The binder covers a stretch of β-strands and adjoining loops on ApaG, the Co2+/Mg2+ efflux protein from Deinococcus. This surface mixes aromatic and aliphatic side chains with charged groups and several glycines.

Target sequence: MPRPAPPYQSAALPVRVTVHAQAHHLPQYSRPEGQCFAYVVRLENEDDQTWRLISRYWLITDSKGRCTEVEGEGVVGQQPLLAAGAVFVYDSFVTVPDAPARMAGHYIMENAWGERCQVEISAFRLVVDERLLN

Starting nanobody sequence: QVQLVESGGGMVQPGGSLRLSCAASGFPFALSNMSWVRRAPGKGPEWVSTISPFIAYTDYADSVKGRFTISRDNAKNTLYLQMNSLKPEDTALYYCAKYDNSAFRYKYYWGQGTQVTVSS

Every structure and outcome described here comes from computational prediction, with nothing measured. Residues are numbered sequentially along each chain, without an antibody numbering scheme. Each step makes replacements in the binder and is compared with the reference, the best design so far.

Step 1. What happens with Tyr57 to Val in CDR2, plus Asn101 to His and Tyr108 to His in CDR3?

Result: The calculation sees essentially no change, and the starting design remains the reference. Neither design is placed reliably on the target, so contacts offer no explanation.

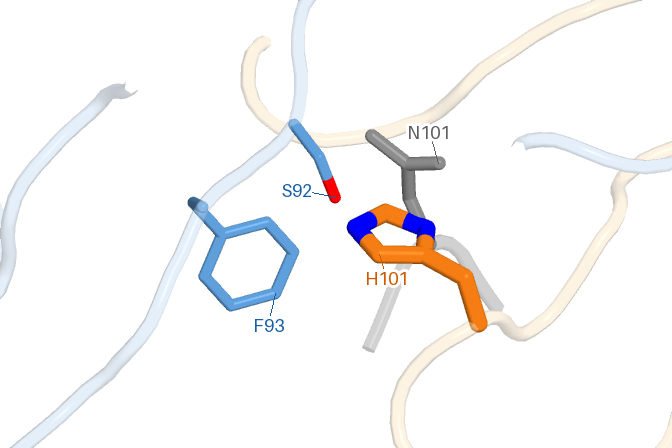
Asn101 to His near target Ser92 and Phe93, with the old binder overlaid on the new pose (old side chain gray, new orange, target blue). Each close-up shows one of several predicted models, with close polar atoms joined by dashes; the discussion ignores those that don't recur across predictions.

Step 2. How do Leu31 to His in CDR1 and Asn101 to Arg in CDR3 fare?

Result: The pair is expected to hurt and is dropped. The binding pose is still uncertain, leaving the cause unknown.

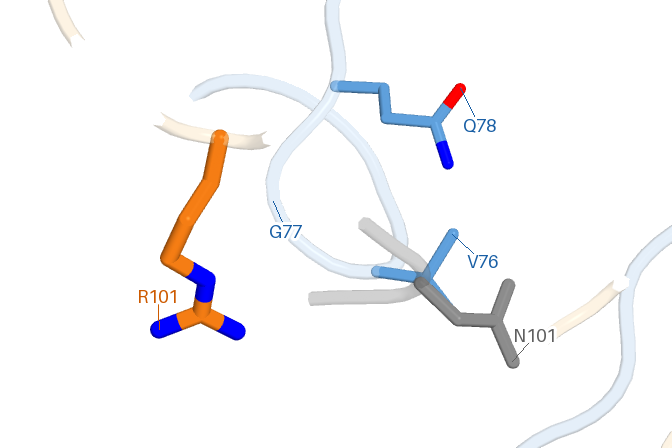
Asn101 to Arg near target Val76, Gly77 and Gln78, with the binders overlaid.

Step 3. What follows from Tyr99 to Ile and Ala103 to Tyr, both in CDR3?

Result: Predicted affinity is about the same, and the reference stays. Removing one aromatic ring and adding another yields no dependable pose to interpret.

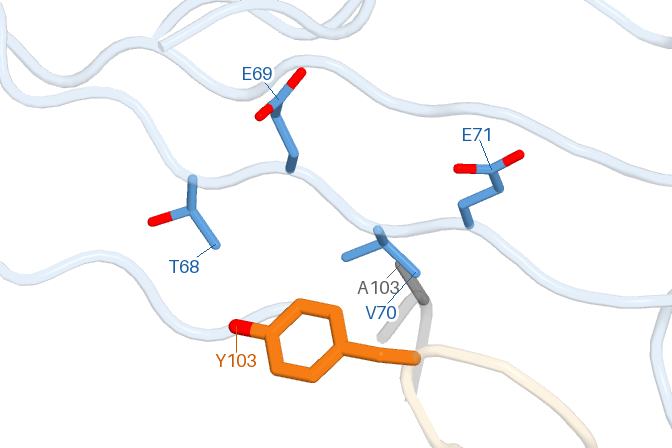
Ala103 to Tyr near target Thr68 through Glu71, with the binders overlaid.

Step 4. What about Tyr57 to Glu in CDR2, with Tyr106 to Trp and Tyr108 to Arg in CDR3?

Result: This set is disfavored by the calculation and discarded. Three tyrosines go at once, and without a trustworthy pose none can be singled out.

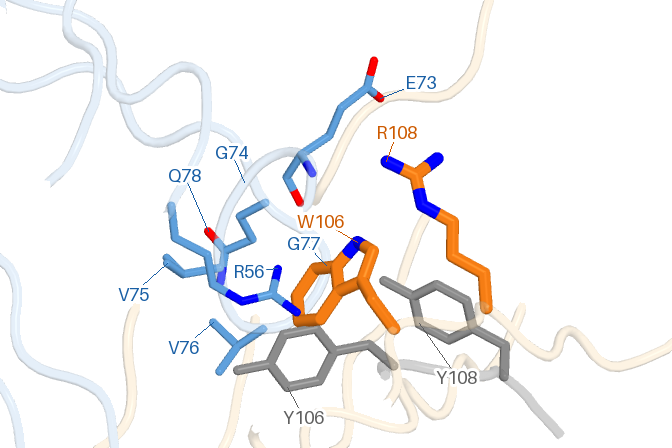
Tyr106 to Trp and Tyr108 to Arg, with target Arg56 and Glu73 through Gln78.

Step 5. What is the effect of Pro28 to Thr in CDR1 and Phe104 to Pro in CDR3?

Result: Together they are expected to help, and this design becomes the reference. A credible pose now emerges, with Thr28 resting against target Tyr29 and Pro104 grazing target Glu71, Gly72 and Glu73. Proline restricts the backbone, so removing one and adding another may reshape the loops to suit this surface.

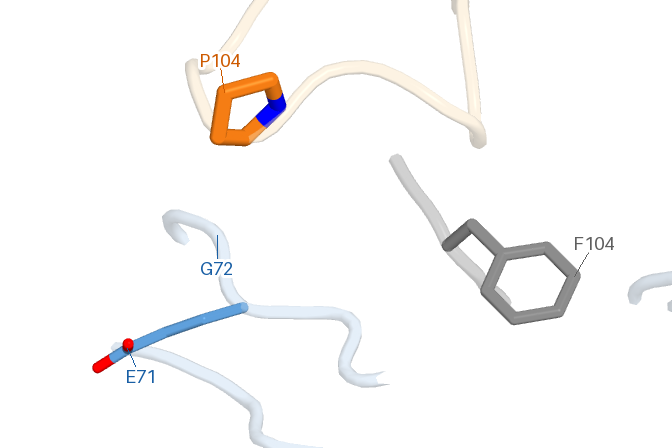
Phe104 to Pro near target Glu71 and Gly72, with the binders overlaid.

Step 6. How does Ser52 to Thr in CDR2 fare alone?

Result: It is expected to reduce affinity, so serine stays. Ser52 hydrogen-bonds to target Asp91, whereas the variant cannot be placed with confidence. Threonine keeps the hydroxyl, but its extra methyl may crowd the site or misdirect that bond.

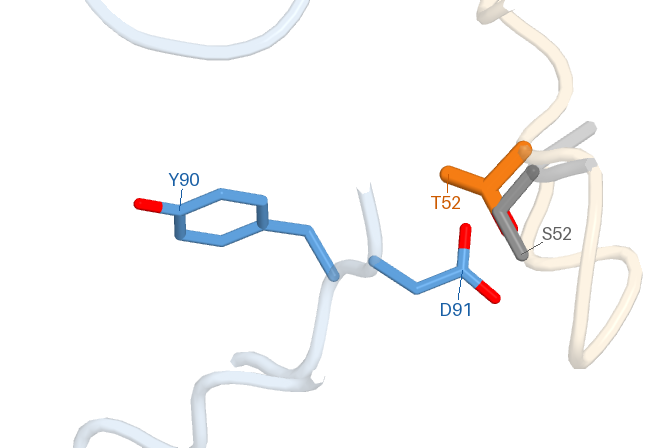
Ser52 to Thr beside target Tyr90 and Asp91.

Step 7. What if Ser52 to Thr comes with Lys107 to Tyr in CDR3?

Result: The calculation disfavors the pair, and the reference holds. Lys107 has no lasting target contact, and replacing it does not restore the pose lost with Thr52.

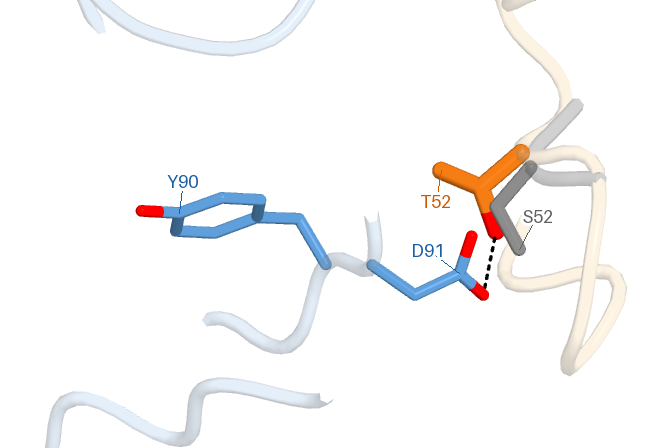
Ser52 to Thr in the double replacement, with target Tyr90 and Asp91.

Step 8. What comes of Asn33 to Ser in CDR1, with Tyr99 to Val and Ala103 to Gly in CDR3?

Result: The trio is expected to enhance affinity and is carried forward. Ser33 still lies against target Val76 but lacks asparagine's hydrogen bond to the target Asp91 backbone. Val99 preserves tyrosine's packing against target Val76 and Gly77. Position 103 trades light contact with target Arg56 and Glu71 for light contact with Glu71 and Gly72.

Nearby, binder Asn101 exchanges a hydrogen bond to target Ser92 for one from its backbone to target Arg56. Binder Pro104 gains a backbone-to-backbone bond with target Glu73, against which binder Arg105 now packs. Smaller side chains may let CDR3 settle closer, though no replacement is tested separately.

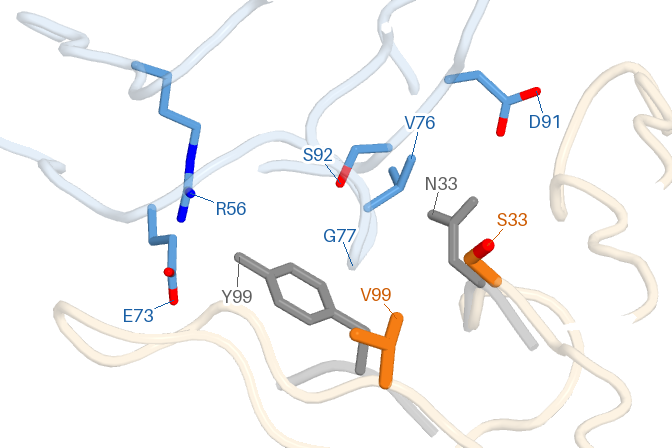
Tyr99 to Val and Asn33 to Ser, with target residues including Val76, Gly77 and Asp91.

Step 9. How do Ile55 to His and Tyr57 to Lys, both in CDR2, fare?

Result: They are expected to hurt greatly and are dropped. In the reference, Ile55 meets target Val40 and bonds through its backbone to target Asp91, while Tyr57 leans on target Val89. The variant has no reliable pose, plausibly because polar or charged groups suit those valines poorly.

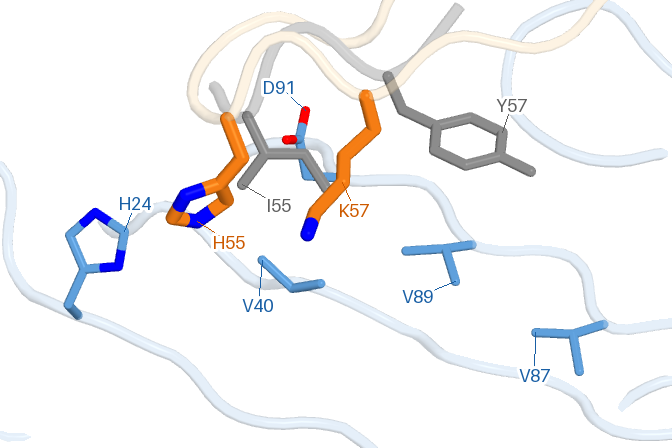
Ile55 to His and Tyr57 to Lys, with target residues including Val40, Val89 and Asp91.

Step 10. What does Ser33 to Leu in CDR1 do?

Result: Strongly favored by the calculation, it gives the new reference. Both residues contact target Val76, but leucine probably covers it with more nonpolar surface than serine or asparagine can. Binder Ala30, Leu31 and Phe54 gain packing against target Tyr29, Cys36 and Phe93, respectively. Meanwhile, Phe54 leaves target His24 and Val40, and binder Pro53 eases away from target Asp91, so a wider adjustment may contribute.

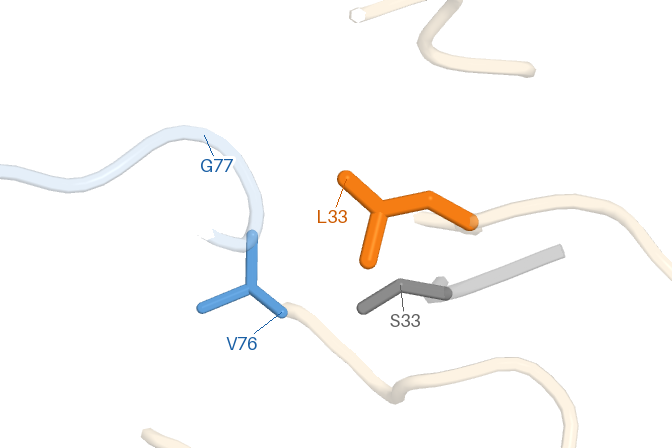
Ser33 to Leu beside target Val76 and Gly77.

Step 11. What happens with Ala30 to Gly in CDR1, plus Pro104 to Gly and Tyr106 to Gly in CDR3?

Result: These are expected to reduce affinity sharply, and none is kept. Gly30 only brushes target Tyr29, where alanine packs. Tyr106 hydrogen-bonds to the backbone of target Glu73 and Gln78 and lies against Glu73 and Gly77, whereas Gly106 merely skims Val76 and Gly77.

The pose shifts, and binder Ile55 loses its bond to target Asp91. Gly104 forms backbone hydrogen bonds with target Arg56, Ser92 and Val76, but these apparently cannot offset the lost contacts and added flexibility.

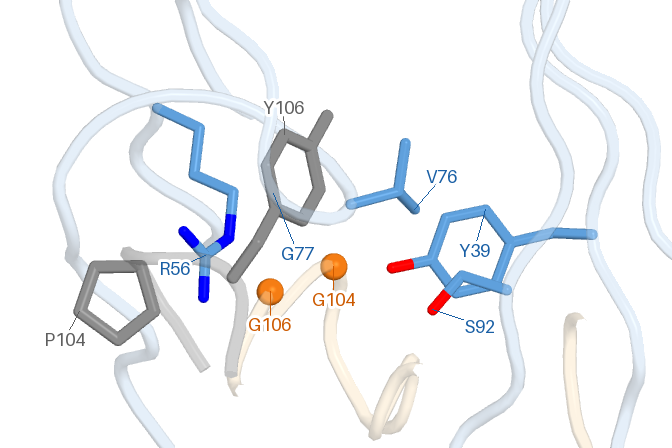
Tyr106 to Gly and Pro104 to Gly near target Arg56, Val76, Gly77 and Ser92, with the binders overlaid.

Step 12. What about combining Ser52 to Thr with Tyr106 to Gly?

Result: The calculation heavily disfavors this, leaving the reference unchanged. No dependable pose remains, perhaps because the hydrogen bonds to target Asp91 and to the target's Glu73–Gln78 loop are disturbed together.

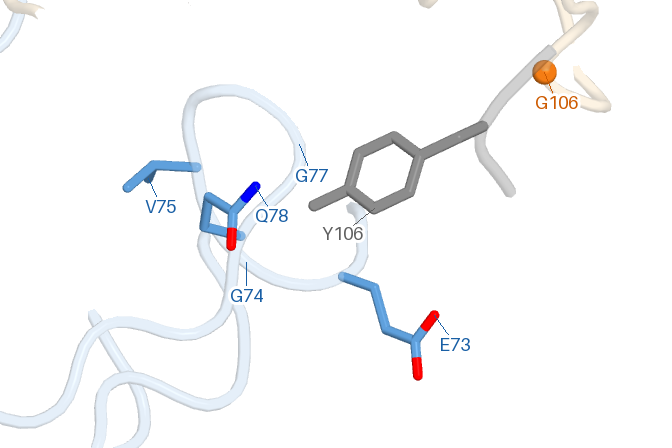
Tyr106 to Gly near target Glu73, Gly77 and Gln78, with the variant overlaid on the earlier pose.

Step 13. How does Tyr106 to Gly fare by itself?

Result: It is expected to hurt severely, so tyrosine stays. Gly106 makes no persistent target contact. The isolated replacement suggests that tyrosine fits this glycine-rich target loop, whose accessible backbone can accept both a flat ring and a hydroxyl.

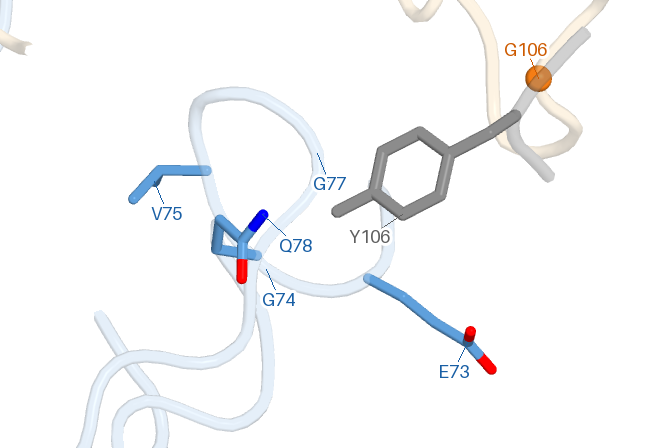
Tyr106 to Gly with target Glu73, Gly74, Val75, Gly77 and Gln78.

Step 14. What follows from Ser32 to Tyr in CDR1 and Pro53 to Ala in CDR2?

Result: The pair is expected to reduce affinity greatly and is discarded. Ser32 has no stable target partner, while Tyr32 reaches target Phe93. Ala53 forms a backbone hydrogen bond to target Asp91, which proline only grazes. Despite these and other gains, binder Ala30 and Leu31 lose their packing on target Tyr29 and Cys36, respectively, and binder Ser52 loses its bond to Asp91.

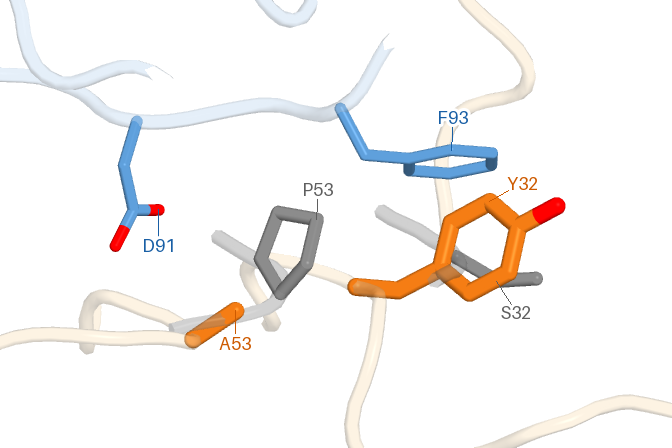
Pro53 to Ala and Ser32 to Tyr beside target Asp91 and Phe93.

Step 15. What if Ser32 to Tyr is paired with Lys107 to Tyr?

Result: This is disfavored by the calculation, and the reference stands. Neither residue at 107 holds a target contact. Tyr32 again meets target Phe93, and the same Ala30 and Leu31 contacts vanish as CDR2 packing rearranges. The recurrence suggests that a bulky residue 32 displaces CDR1, although it is never tested alone.

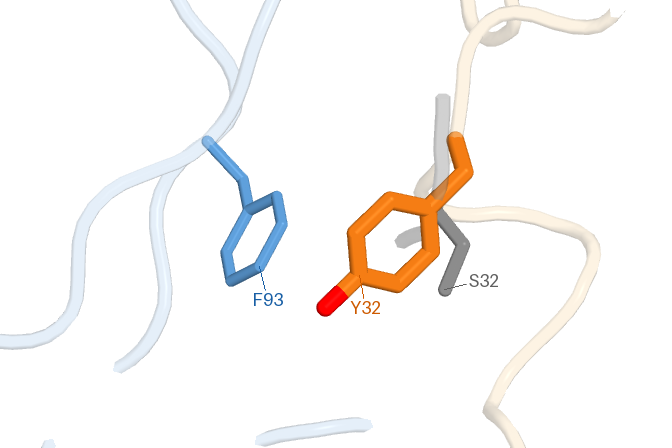
Ser32 to Tyr beside target Phe93.

The best design overall comes from step 10 and is strongly favored over the start, with a confidently predicted interface. It carries Pro28 to Thr, Asn33 to Leu, Tyr99 to Val, Ala103 to Gly and Phe104 to Pro.

Final sequence: QVQLVESGGGMVQPGGSLRLSCAASGFTFALSLMSWVRRAPGKGPEWVSTISPFIAYTDYADSVKGRFTISRDNAKNTLYLQMNSLKPEDTALYYCAKVDNSGPRYKYYWGQGTQVTVSS

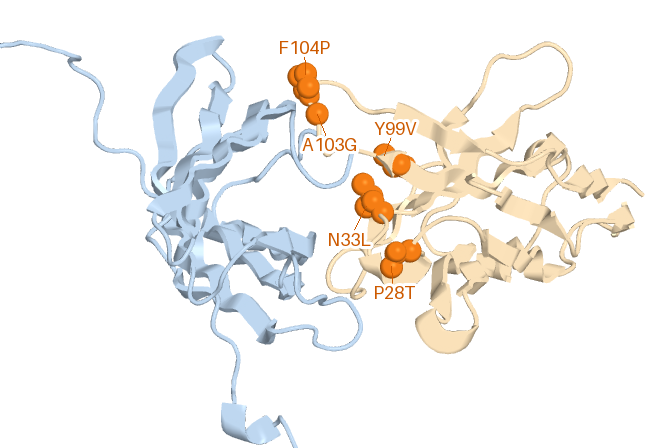
The final complex, with the target pale blue, the binder pale orange and side chains that differ from the start as orange spheres.

The predictions favor a binder that engages this target with all three loops. In CDR1, they favor nonpolar Leu33 against target Val76, with compact Thr28 and Ala30 on target Tyr29 and Leu31 spanning target Tyr29, Cys36 and Phe93. In CDR2, the small hydroxyl side chain of Ser52 and the backbone of residues 54 to 56 hydrogen-bond to target Asp91. Aromatic Phe54 covers target Leu26, Ala38 and Phe93, and Tyr57 covers target Val76, Phe88 and Tyr90. In CDR3, Tyr106 supplies a ring and hydroxyl for the target's Glu73–Gln78 loop, and the Asn101 backbone bonds to target Arg56. Framework Trp47 adds packing against target Gln78.

Single replacements give the clearest support to leucine at binder position 33, serine over threonine at 52, and tyrosine over glycine at 106. Combined replacements argue more tentatively against bulk at 32 and against polar or charged substitutes at 55 and 57.